# A minibinder at the helical surface of an HPt domain

The starting design is a 72-residue minibinder that lays two helices against its target, an HPt domain-containing protein from leotiomyceta. The target sequence may represent only one domain of that protein.

Target: MPSDPHEEERSEAGSLGLPDLGDGIDALTFEQILEMDEDEEEREFSKSIVFGFFEQAEQTFTKMDNALKQQQQQTNQIIFVFNRELRDLEELSSLGHFLKGSSATLGLTKVKDSCEKIQHYGQMKDEAGINAESDEDLCLSRIRETLVTVKEEYAEAEKVLRRFFAG

Starting design: SKEEIERRKKELREEFWGMEKRYAEALAALGPGDGEELYNVDFKDRINFWNFTEKLFGIFPWAKAVREAEAQ

Predicted structure:
């Protein structure tokens, strides 16, 4: 806790004019994106990167939802069921990995951490990615729970970033 | 140098704009009933976006270090 919290003594983020982005977005990381802009009044590049991320995240969530629904809708051919579960987990891990990297680049730390958990569960590992988890249904269940969390984290970050670029 | 940083920023912005243009052109070439090809176009754009953000993330520490050194 700073012992003297004057407005003039705020961090470099404050001197650069960044508003409070909350605890879901790392301002120092996000600032690096903003430094790519040629014109700080227009912010054409940073806005396009962020809005491109919104599109990619929403598509990714939809693909994760679809992978989880296909598992729930299966009828009974044992060989196809086993192969599909492995492919679903592998796809979910890949989607989590993709969104983790993009989120990290933009500074969305909560979204990044939740995507990493999905990546690990899709690799049939525990939350930390250290110990194996051989129960495929448990891995899918944990991904389903984490997907709810990451969507909430994403929605909050999206609201903050849309407000930032509106104005 | 600051000139090299600005040149790299320009190169990256142009790369991104080129990527976005190619994606838009690929989408525009699709017709009704092209659902599988749409999936492939979106998959490629997702991978391209991820690769670009990784490249962007890798450049920032270098650019910051150069600016700080030149401010001495």
């Amino acid at each position: 806790m700073p012992s003297d919290p004057h407005e003039e003594e705020r961090s470099e983020a404050g001197s650069l004019g960044l508003p409070d982005l909350g605890d879901g977005i790392d301002a120092l990381t996000f600032e690096q994106i903003l430094e790519m802009d040629e014109d700080e009044e227009e912010r054409e590049f940073s806005k396009s990167i962020v809005f491109g991320f919104f599109e990619q995240a929403e598509q990714t969530f939809t693909k994760m939802d679809n992978a989880l629904k296909q598992q729930q809708q299966q009828t009974n051919q044992i060989i196809f069921v086993f192969n599909r579960e492995l492919r679903d987990l592998e796809e979910l891990s890949s989607l989590g990995h993709f969104l983790k990297g993009s989120s990290a680049t933009l500074g969305l730390t909560k979204v990044k951490d939740s995507c990493e958990k999905i990546q690990h569960y899709g690799q049939m590992k525990d939350e930390a990615g250290i110990n194996a988890e051989s129960d495929e249904d448990l891995c899918l269940s944990r991904i389903r729970e984490t997907l709810v969390t990451v969507k909430e984290e994403y929605a909050e970050a999206e609201k903050v970033l849309r407000r930032f670029f509106a104005g | 140098s600051k000139e090299e940083i600005e040149r790299r920023k320009k190169e990256l912005r142009e790369e991104f704009w080129g990527m976005e243009k190619r994606y838009a052109e690929a989408l525009a070439a699709l017709g009704p009933g092209d659902g599988e090809e749409l999936y492939n176009v979106d998959f490629k754009d997702r991978i391209n976006f991820w690769n670009f953000t990784e490249k962007l993330f890798g450049i920032f520490p270098w650019a910051k270090a150069v600016r700080e050194a030149e401010a001495q």

The binder's first helix rests against target Met36, Phe45 and their neighbors. Its second helix shares that patch and stretches across to target Gln56, Phe98 and Thr105. All structures and binding effects described here come from computation, with no measurement behind them.

Each trial is compared with the reference, the best design so far, which is initially the starting design. Substitutions are always in the binder.

## The aromatic contacts and their neighbors

Trial 1. Binder Phe16 lies against target Phe45, Ser48 and Ile49, while binder Arg46 meets target Leu95 and Phe98, near the like-charged Lys63. What happens with valine in place of Phe16 and tyrosine in place of Arg46?

Prediction: The pair is very harmful, and the model finds no reliable placement for the binder. Valine may be too short to replace the ring, but neither substitution is tested alone.

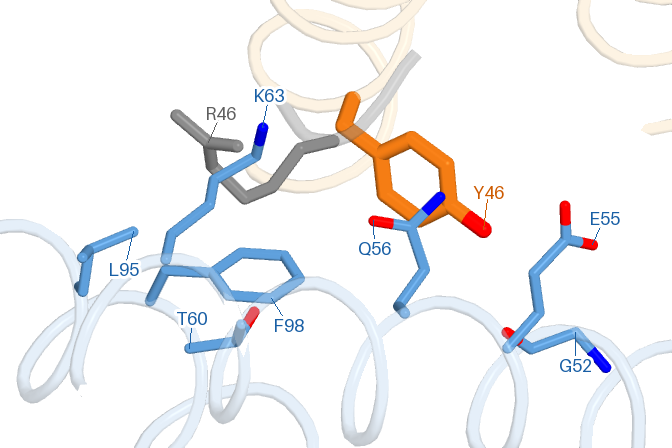
Tyrosine in place of Arg46, overlaid on the reference pose near target Lys63, Leu95 and Phe98, with the old side chain gray, the new one orange and target residues blue. Dashes in these pictures mark polar contacts in a single prediction; the description keeps to bonds found in a majority of the models.

Trial 2. Binder Trp50 leans on target Phe98. How does tyrosine in place of Trp50 fare?

Prediction: It is harmless but no real improvement, so the reference stays. Tyrosine still meets Phe98, and also touches and hydrogen-bonds to target His97. A smaller aromatic ring appears sufficient here.

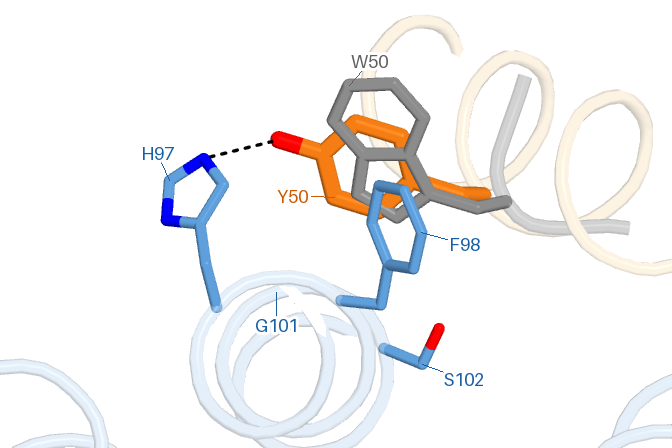
Tyrosine in place of Trp50, beside target His97 and Phe98.

Trial 3. Binder Phe16 covers target Phe45, Ser48 and Ile49, whereas binder Tyr23 only grazes target Glu55 and Gln59. What follows from serine in place of Phe16 and arginine in place of Tyr23?

Prediction: The variant is far less likely to bind, by the model, and its position is uncertain. Small, polar serine probably leaves the hydrophobic patch uncovered, though arginine may contribute.

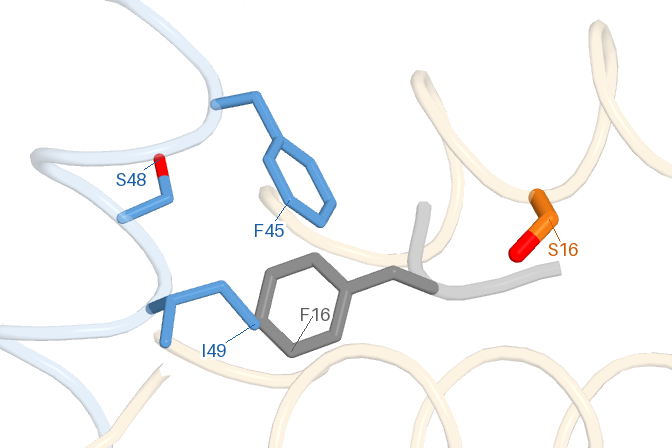
Serine in place of Phe16, overlaid on the reference pose near target Phe45, Ser48 and Ile49.

Trial 4. Binder Arg46 sits by target Lys63, Leu95 and Phe98, and binder Leu56 touches target Met36 and Phe45. What about glutamate in place of Arg46 with phenylalanine in place of Leu56?

Prediction: Together they are very harmful, yielding no dependable complex. Glutamate would remove the like-charge pairing with Lys63, but lost arginine packing or crowding by the new ring could outweigh that.

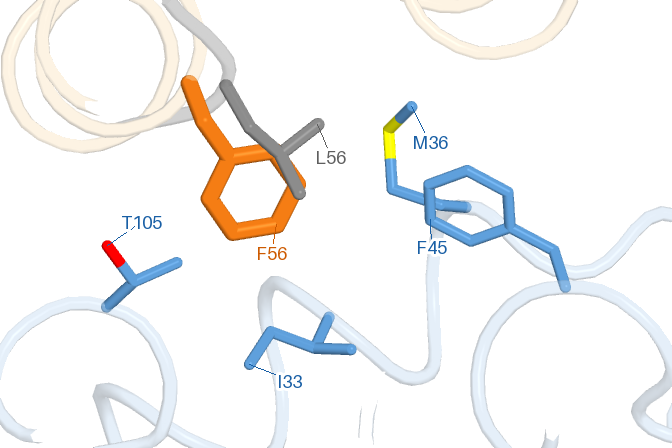
Phenylalanine in place of Leu56, among target Ile33, Met36, Phe45 and Thr105.

Trial 5. Binder Phe16 contacts the target's Phe45 patch, and binder Trp50 its Phe98. How does the design respond to leucine in place of Phe16 and asparagine in place of Trp50?

Prediction: Binding becomes far less likely, by the model, with no convincing arrangement. Every variant lacking Phe16 so far fares badly, which suggests that its ring matters, but each carries a second substitution.

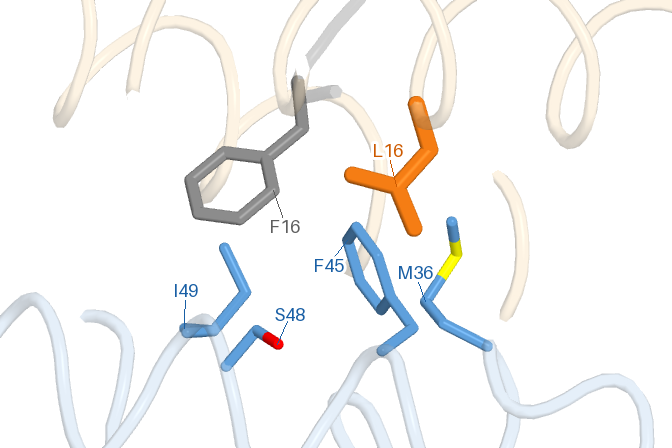
Leucine in place of Phe16, overlaid on the reference pose near target Phe45, Ser48 and Ile49.

Trial 6. Binder Trp17 rests on target Glu44 and Phe45, and binder Asp45 hydrogen-bonds to target Gln56. What comes of phenylalanine in place of Trp17 and glycine in place of Asp45?

Prediction: The combination is harmless, leaving the design about level and the reference unchanged. Phenylalanine keeps tryptophan's partners, while glycine hardly reaches Gln56. Both substitutions could be neutral, or their effects could cancel.

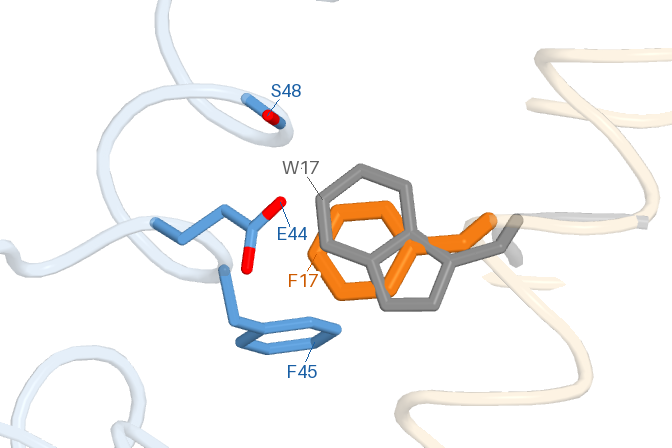
Phenylalanine in place of Trp17, beside target Glu44, Phe45 and Ser48.

Trial 7. Binder Leu12 nestles against target Met36. What does valine in place of Leu12 do?

Prediction: It is very harmful. Valine still touches Met36, but the binder shifts. Its Tyr39, Phe43 and Ile47 now meet target Lys63, Leu95 and Phe98, respectively, while its Phe49 leaves target Gly52, Phe53 and Gln56. Leucine's longer reach may help keep the binder seated.

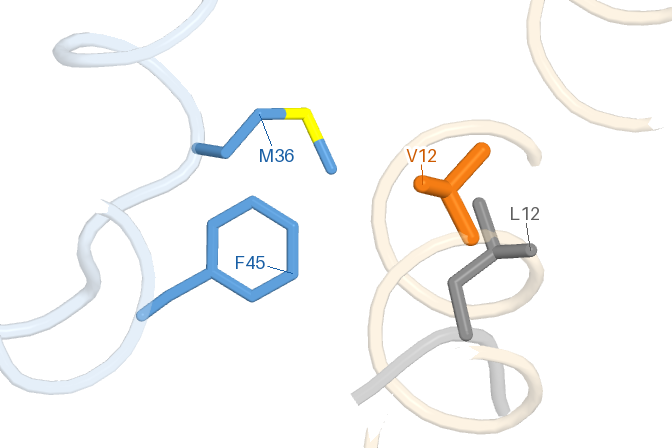
Valine in place of Leu12, near target Met36 and Phe45.

Trial 8. The reference still has Trp17 against target Glu44 and Phe45. What is the effect of phenylalanine in place of Trp17 alone?

Prediction: The variant is more likely to bind, by the model, and becomes the reference. Its ring has the same partners, so the contacts do not explain the gain. The comparison implies that glycine offsets this benefit in trial 6, perhaps by loosening the helix.

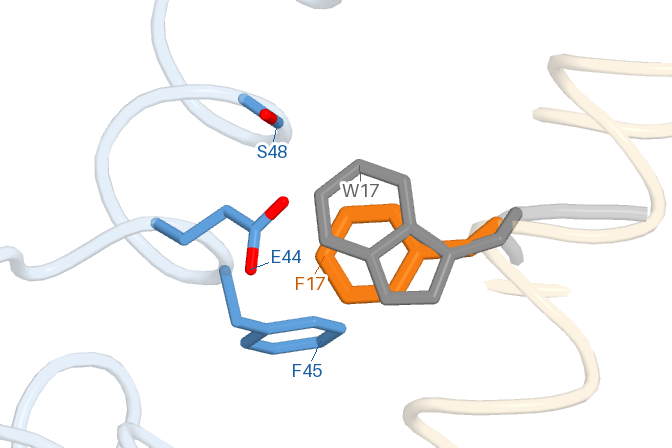
Phenylalanine in place of Trp17, with target Glu44, Phe45 and Ser48.

## The surface around target Gln56, Phe98 and Thr105

Trial 9. Binder Trp50 touches target Phe98, while binder Glu54 has no lasting target partner. What results from tyrosine in place of Trp50 and glutamine in place of Glu54?

Prediction: The pair is helpful, and both join Phe17 in the reference. Tyrosine hydrogen-bonds to target His97 and lies against His97, Phe98 and Gly101. Glutamine touches Gly101 and hydrogen-bonds to its backbone. Binder Ile47 also gains contact with target Phe98, and binder Thr53 with target Ser102. Since tyrosine alone changes little in the starting design, glutamine or the combination may be responsible.

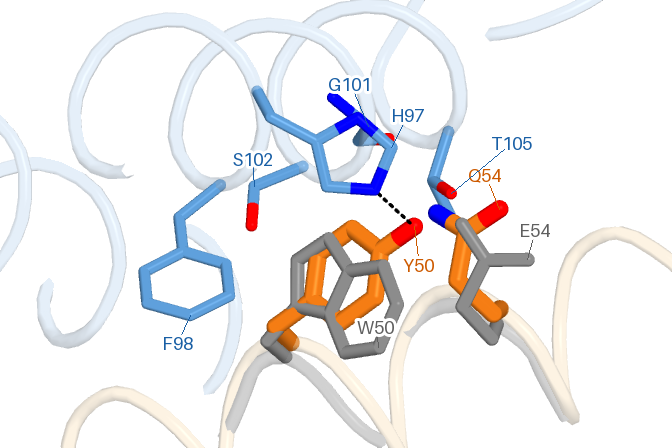
Tyrosine in place of Trp50 and glutamine in place of Glu54, near target His97, Phe98 and Gly101.

Trial 10. Binder Phe49 fits against target Gly52, Phe53, Gln56 and Ser102. How does aspartate in place of Phe49 fare?

Prediction: It is very harmful, and the model cannot place the binder with confidence. Gly52, having no side chain, probably leaves room for a ring, which aspartate would fail to fill while burying a charge.

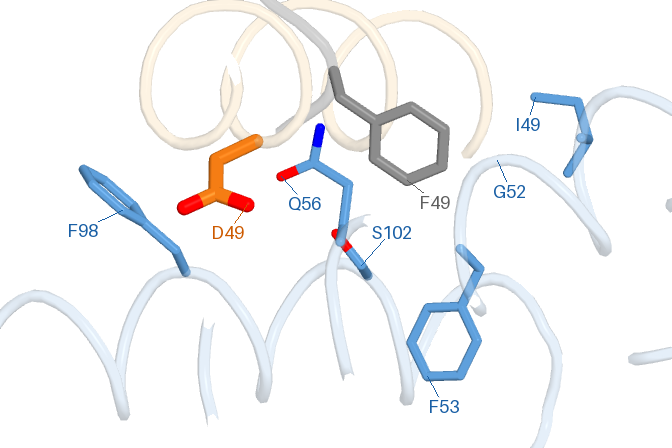
Aspartate in place of Phe49, overlaid on the reference pose near target Gly52, Phe53 and Gln56.

Trial 11. With binder Phe49 on that same surface, what about tyrosine in place of Phe49?

Prediction: Binding is about as likely as before, by the model, and phenylalanine stays. Tyrosine contacts target Ile49, Gly52, Phe53 and Gln56, hydrogen-bonding to the backbones of Ile49 and Phe53, while binder Ile47 loses target Phe98. The ring seems to matter more than the added bonds.

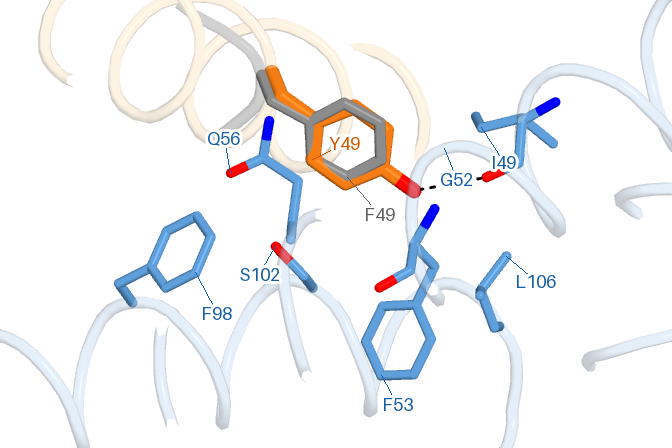
Tyrosine in place of Phe49, among target Ile49, Gly52, Phe53 and Gln56.

Trial 12. Binder Thr53 touches target Ser102 and Thr105, and its backbone hydrogen-bonds to Thr105. What happens with glutamine in place of Thr53?

Prediction: The substitution is very harmful. Glutamine hydrogen-bonds to Ser102 but gives up Thr105. Target Gln56 bonds to the backbone of binder Arg46 instead of to binder Asp45, and binder Arg46 and Ile47 lose their packing against target Lys63 and Phe98. The longer side chain probably disturbs a close fit.

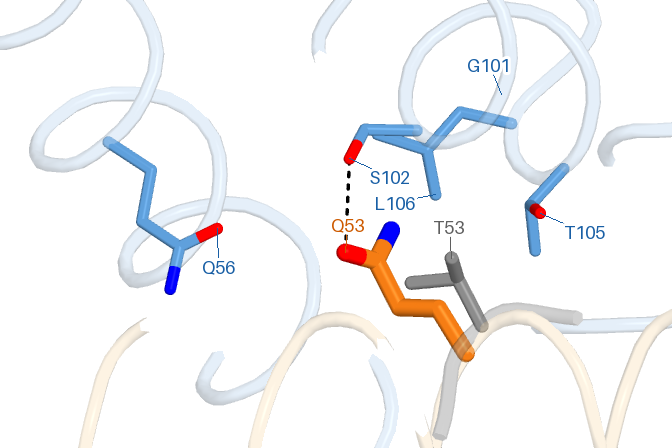
Glutamine in place of Thr53, near target Gln56, Ser102 and Thr105.

Trial 13. Binder Ile47 rests against target Phe98. What does glutamine in place of Ile47 do?

Prediction: The design is far less likely to bind, by the model, and no trustworthy complex emerges. A polar amide is presumably a poorer partner for the aromatic ring than isoleucine's hydrocarbon.

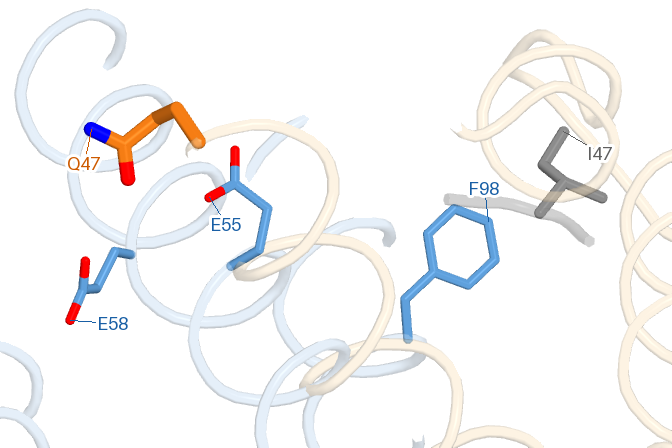
Glutamine in place of Ile47, overlaid on the reference pose with target Glu55, Glu58 and Phe98.

## Target Met36 and the rim of the interface

Trial 14. Binder Lys9 hydrogen-bonds to the backbone of target Glu35 and touches Met36. What follows from glycine in place of Lys9?

Prediction: It is harmless, though not carried forward. Glycine makes no persistent contact, and binder Leu56 loses target Phe45. Meanwhile binder Thr53 hydrogen-bonds to target Ser102, and binder Ile59 and Phe60 reach target Met36 and Thr29, respectively, which may compensate.

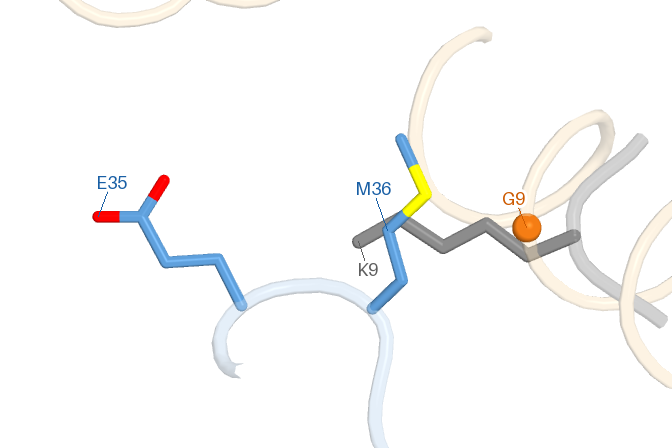
Glycine in place of Lys9, beside target Glu35 and Met36.

Trial 15. Binder Arg13 hydrogen-bonds to the backbone of target Met36 and lies along Glu38 and Phe45. How does methionine in place of Arg13 fare?

Prediction: It is very harmful, leaving the binder's placement unresolved. Methionine lacks arginine's charge and hydrogen-bond donors, but this result alone cannot show whether either loss is the cause.

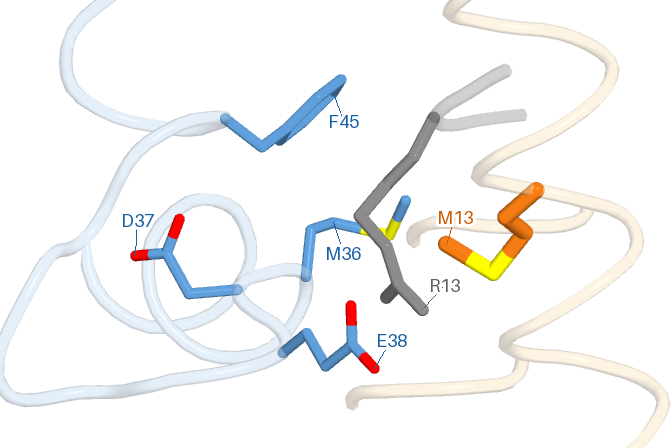
Methionine in place of Arg13, overlaid on the reference pose near target Met36, Glu38 and Phe45.

Trial 16. Binder Ile59 has no consistent contact with the target. What comes of phenylalanine in place of Ile59?

Prediction: Binding is more likely, by the model, and Phe59 enters the reference. The new ring reaches target Met36, as does binder Phe60, although binder Phe57 and Phe60 lose target Ala104 and Thr105, respectively. Fuller enclosure of the hydrophobic methionine plausibly explains the gain.

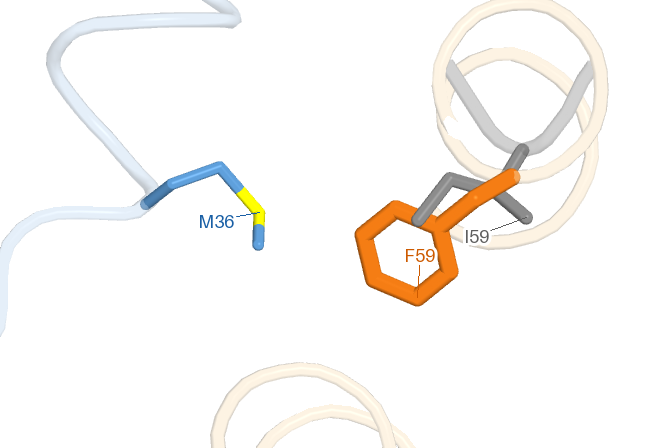
Phenylalanine in place of Ile59, beside target Met36.

Trial 17. Binder Asp45 hydrogen-bonds to target Gln56, and binder Phe57 now only brushes target Thr105. What results from glutamine in place of Asp45 and alanine in place of Phe57?

Prediction: The pair is helpful, and both are carried forward. Each new residue only skims its predecessor's partner, while binder Tyr23 gains a hydrogen bond to target Gln59. Glutamine and alanine both suit helices and may steady this one, but their contributions cannot be separated.

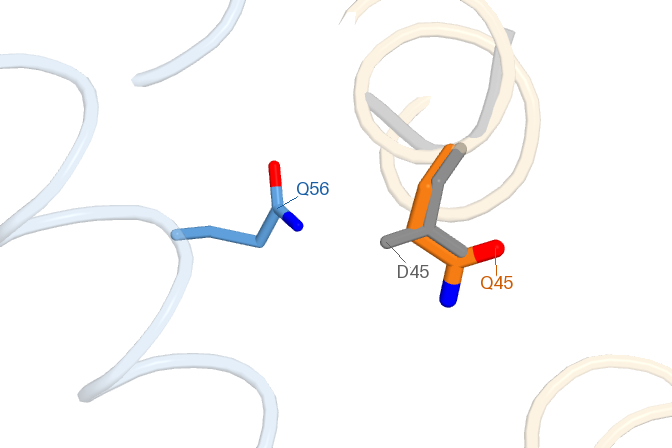
Glutamine in place of Asp45, beside target Gln56.

Trial 18. Binder Arg13 touches target Met36, Glu38 and Phe45 and still bonds to the Met36 backbone. What is the effect of leucine in place of Arg13?

Prediction: It is harmless, with no clear gain, so arginine stays. Leucine keeps those partners without the hydrogen bond, while binder Leu56 loses target Met36. Arginine's charge and bond thus appear dispensable, and the contacts do not explain why methionine fares so much worse.

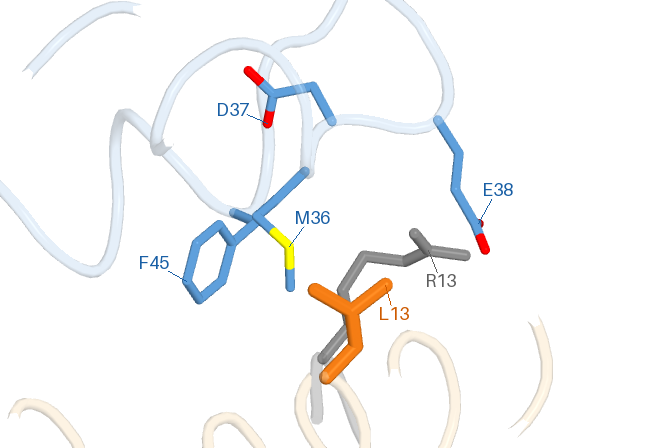
Leucine in place of Arg13, near target Met36, Glu38 and Phe45.

## The whole interface

The best design in the series is the variant from trial 17, with Phe17, Gln45, Tyr50, Gln54, Ala57 and Phe59. It is far more likely to bind than the starting design, by the model, and its interface is predicted with confidence.

Final design: SKEEIERRKKELREEFFGMEKRYAEALAALGPGDGEELYNVDFKQRINFYNFTQKLAGFFPWAKAVREAEAQ

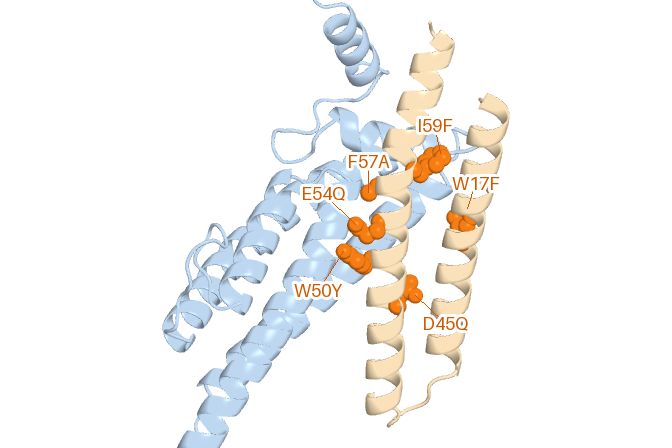
The final complex, with the target pale blue, the binder pale orange and side chains that differ from the start as orange spheres.

Around target Met36, Phe45 and Ile49, the predictions favor hydrophobic cover. Single substitutions support leucine over valine at binder position 12, phenylalanine over tryptophan at 17, and phenylalanine over isoleucine at 59. Binder Phe16 and Leu56 look worth keeping, though the evidence comes from paired substitutions. Position 13 accepts arginine or leucine, and Lys9 appears expendable. Binder Phe52, Phe60 and the salt bridge from Arg67 to target Glu35 also take part but are untested.

Across the surface from target Gly52 to Phe98 and Thr105, they favor hydrophobic isoleucine at binder position 47, aromatic rings at 49 and 50, and compact threonine at 53. Binder Tyr50 with Gln54, and Gln45 with Ala57, are favored as pairs, although Gln54 keeps no steady target contact in the final complex.

The predictions argue against valine at binder position 12, methionine at 13, glutamine at 47 or 53, aspartate at 49, and probably glycine at 45. Overall, they favor preserving close packing against this target over adding a hydrogen bond at its expense.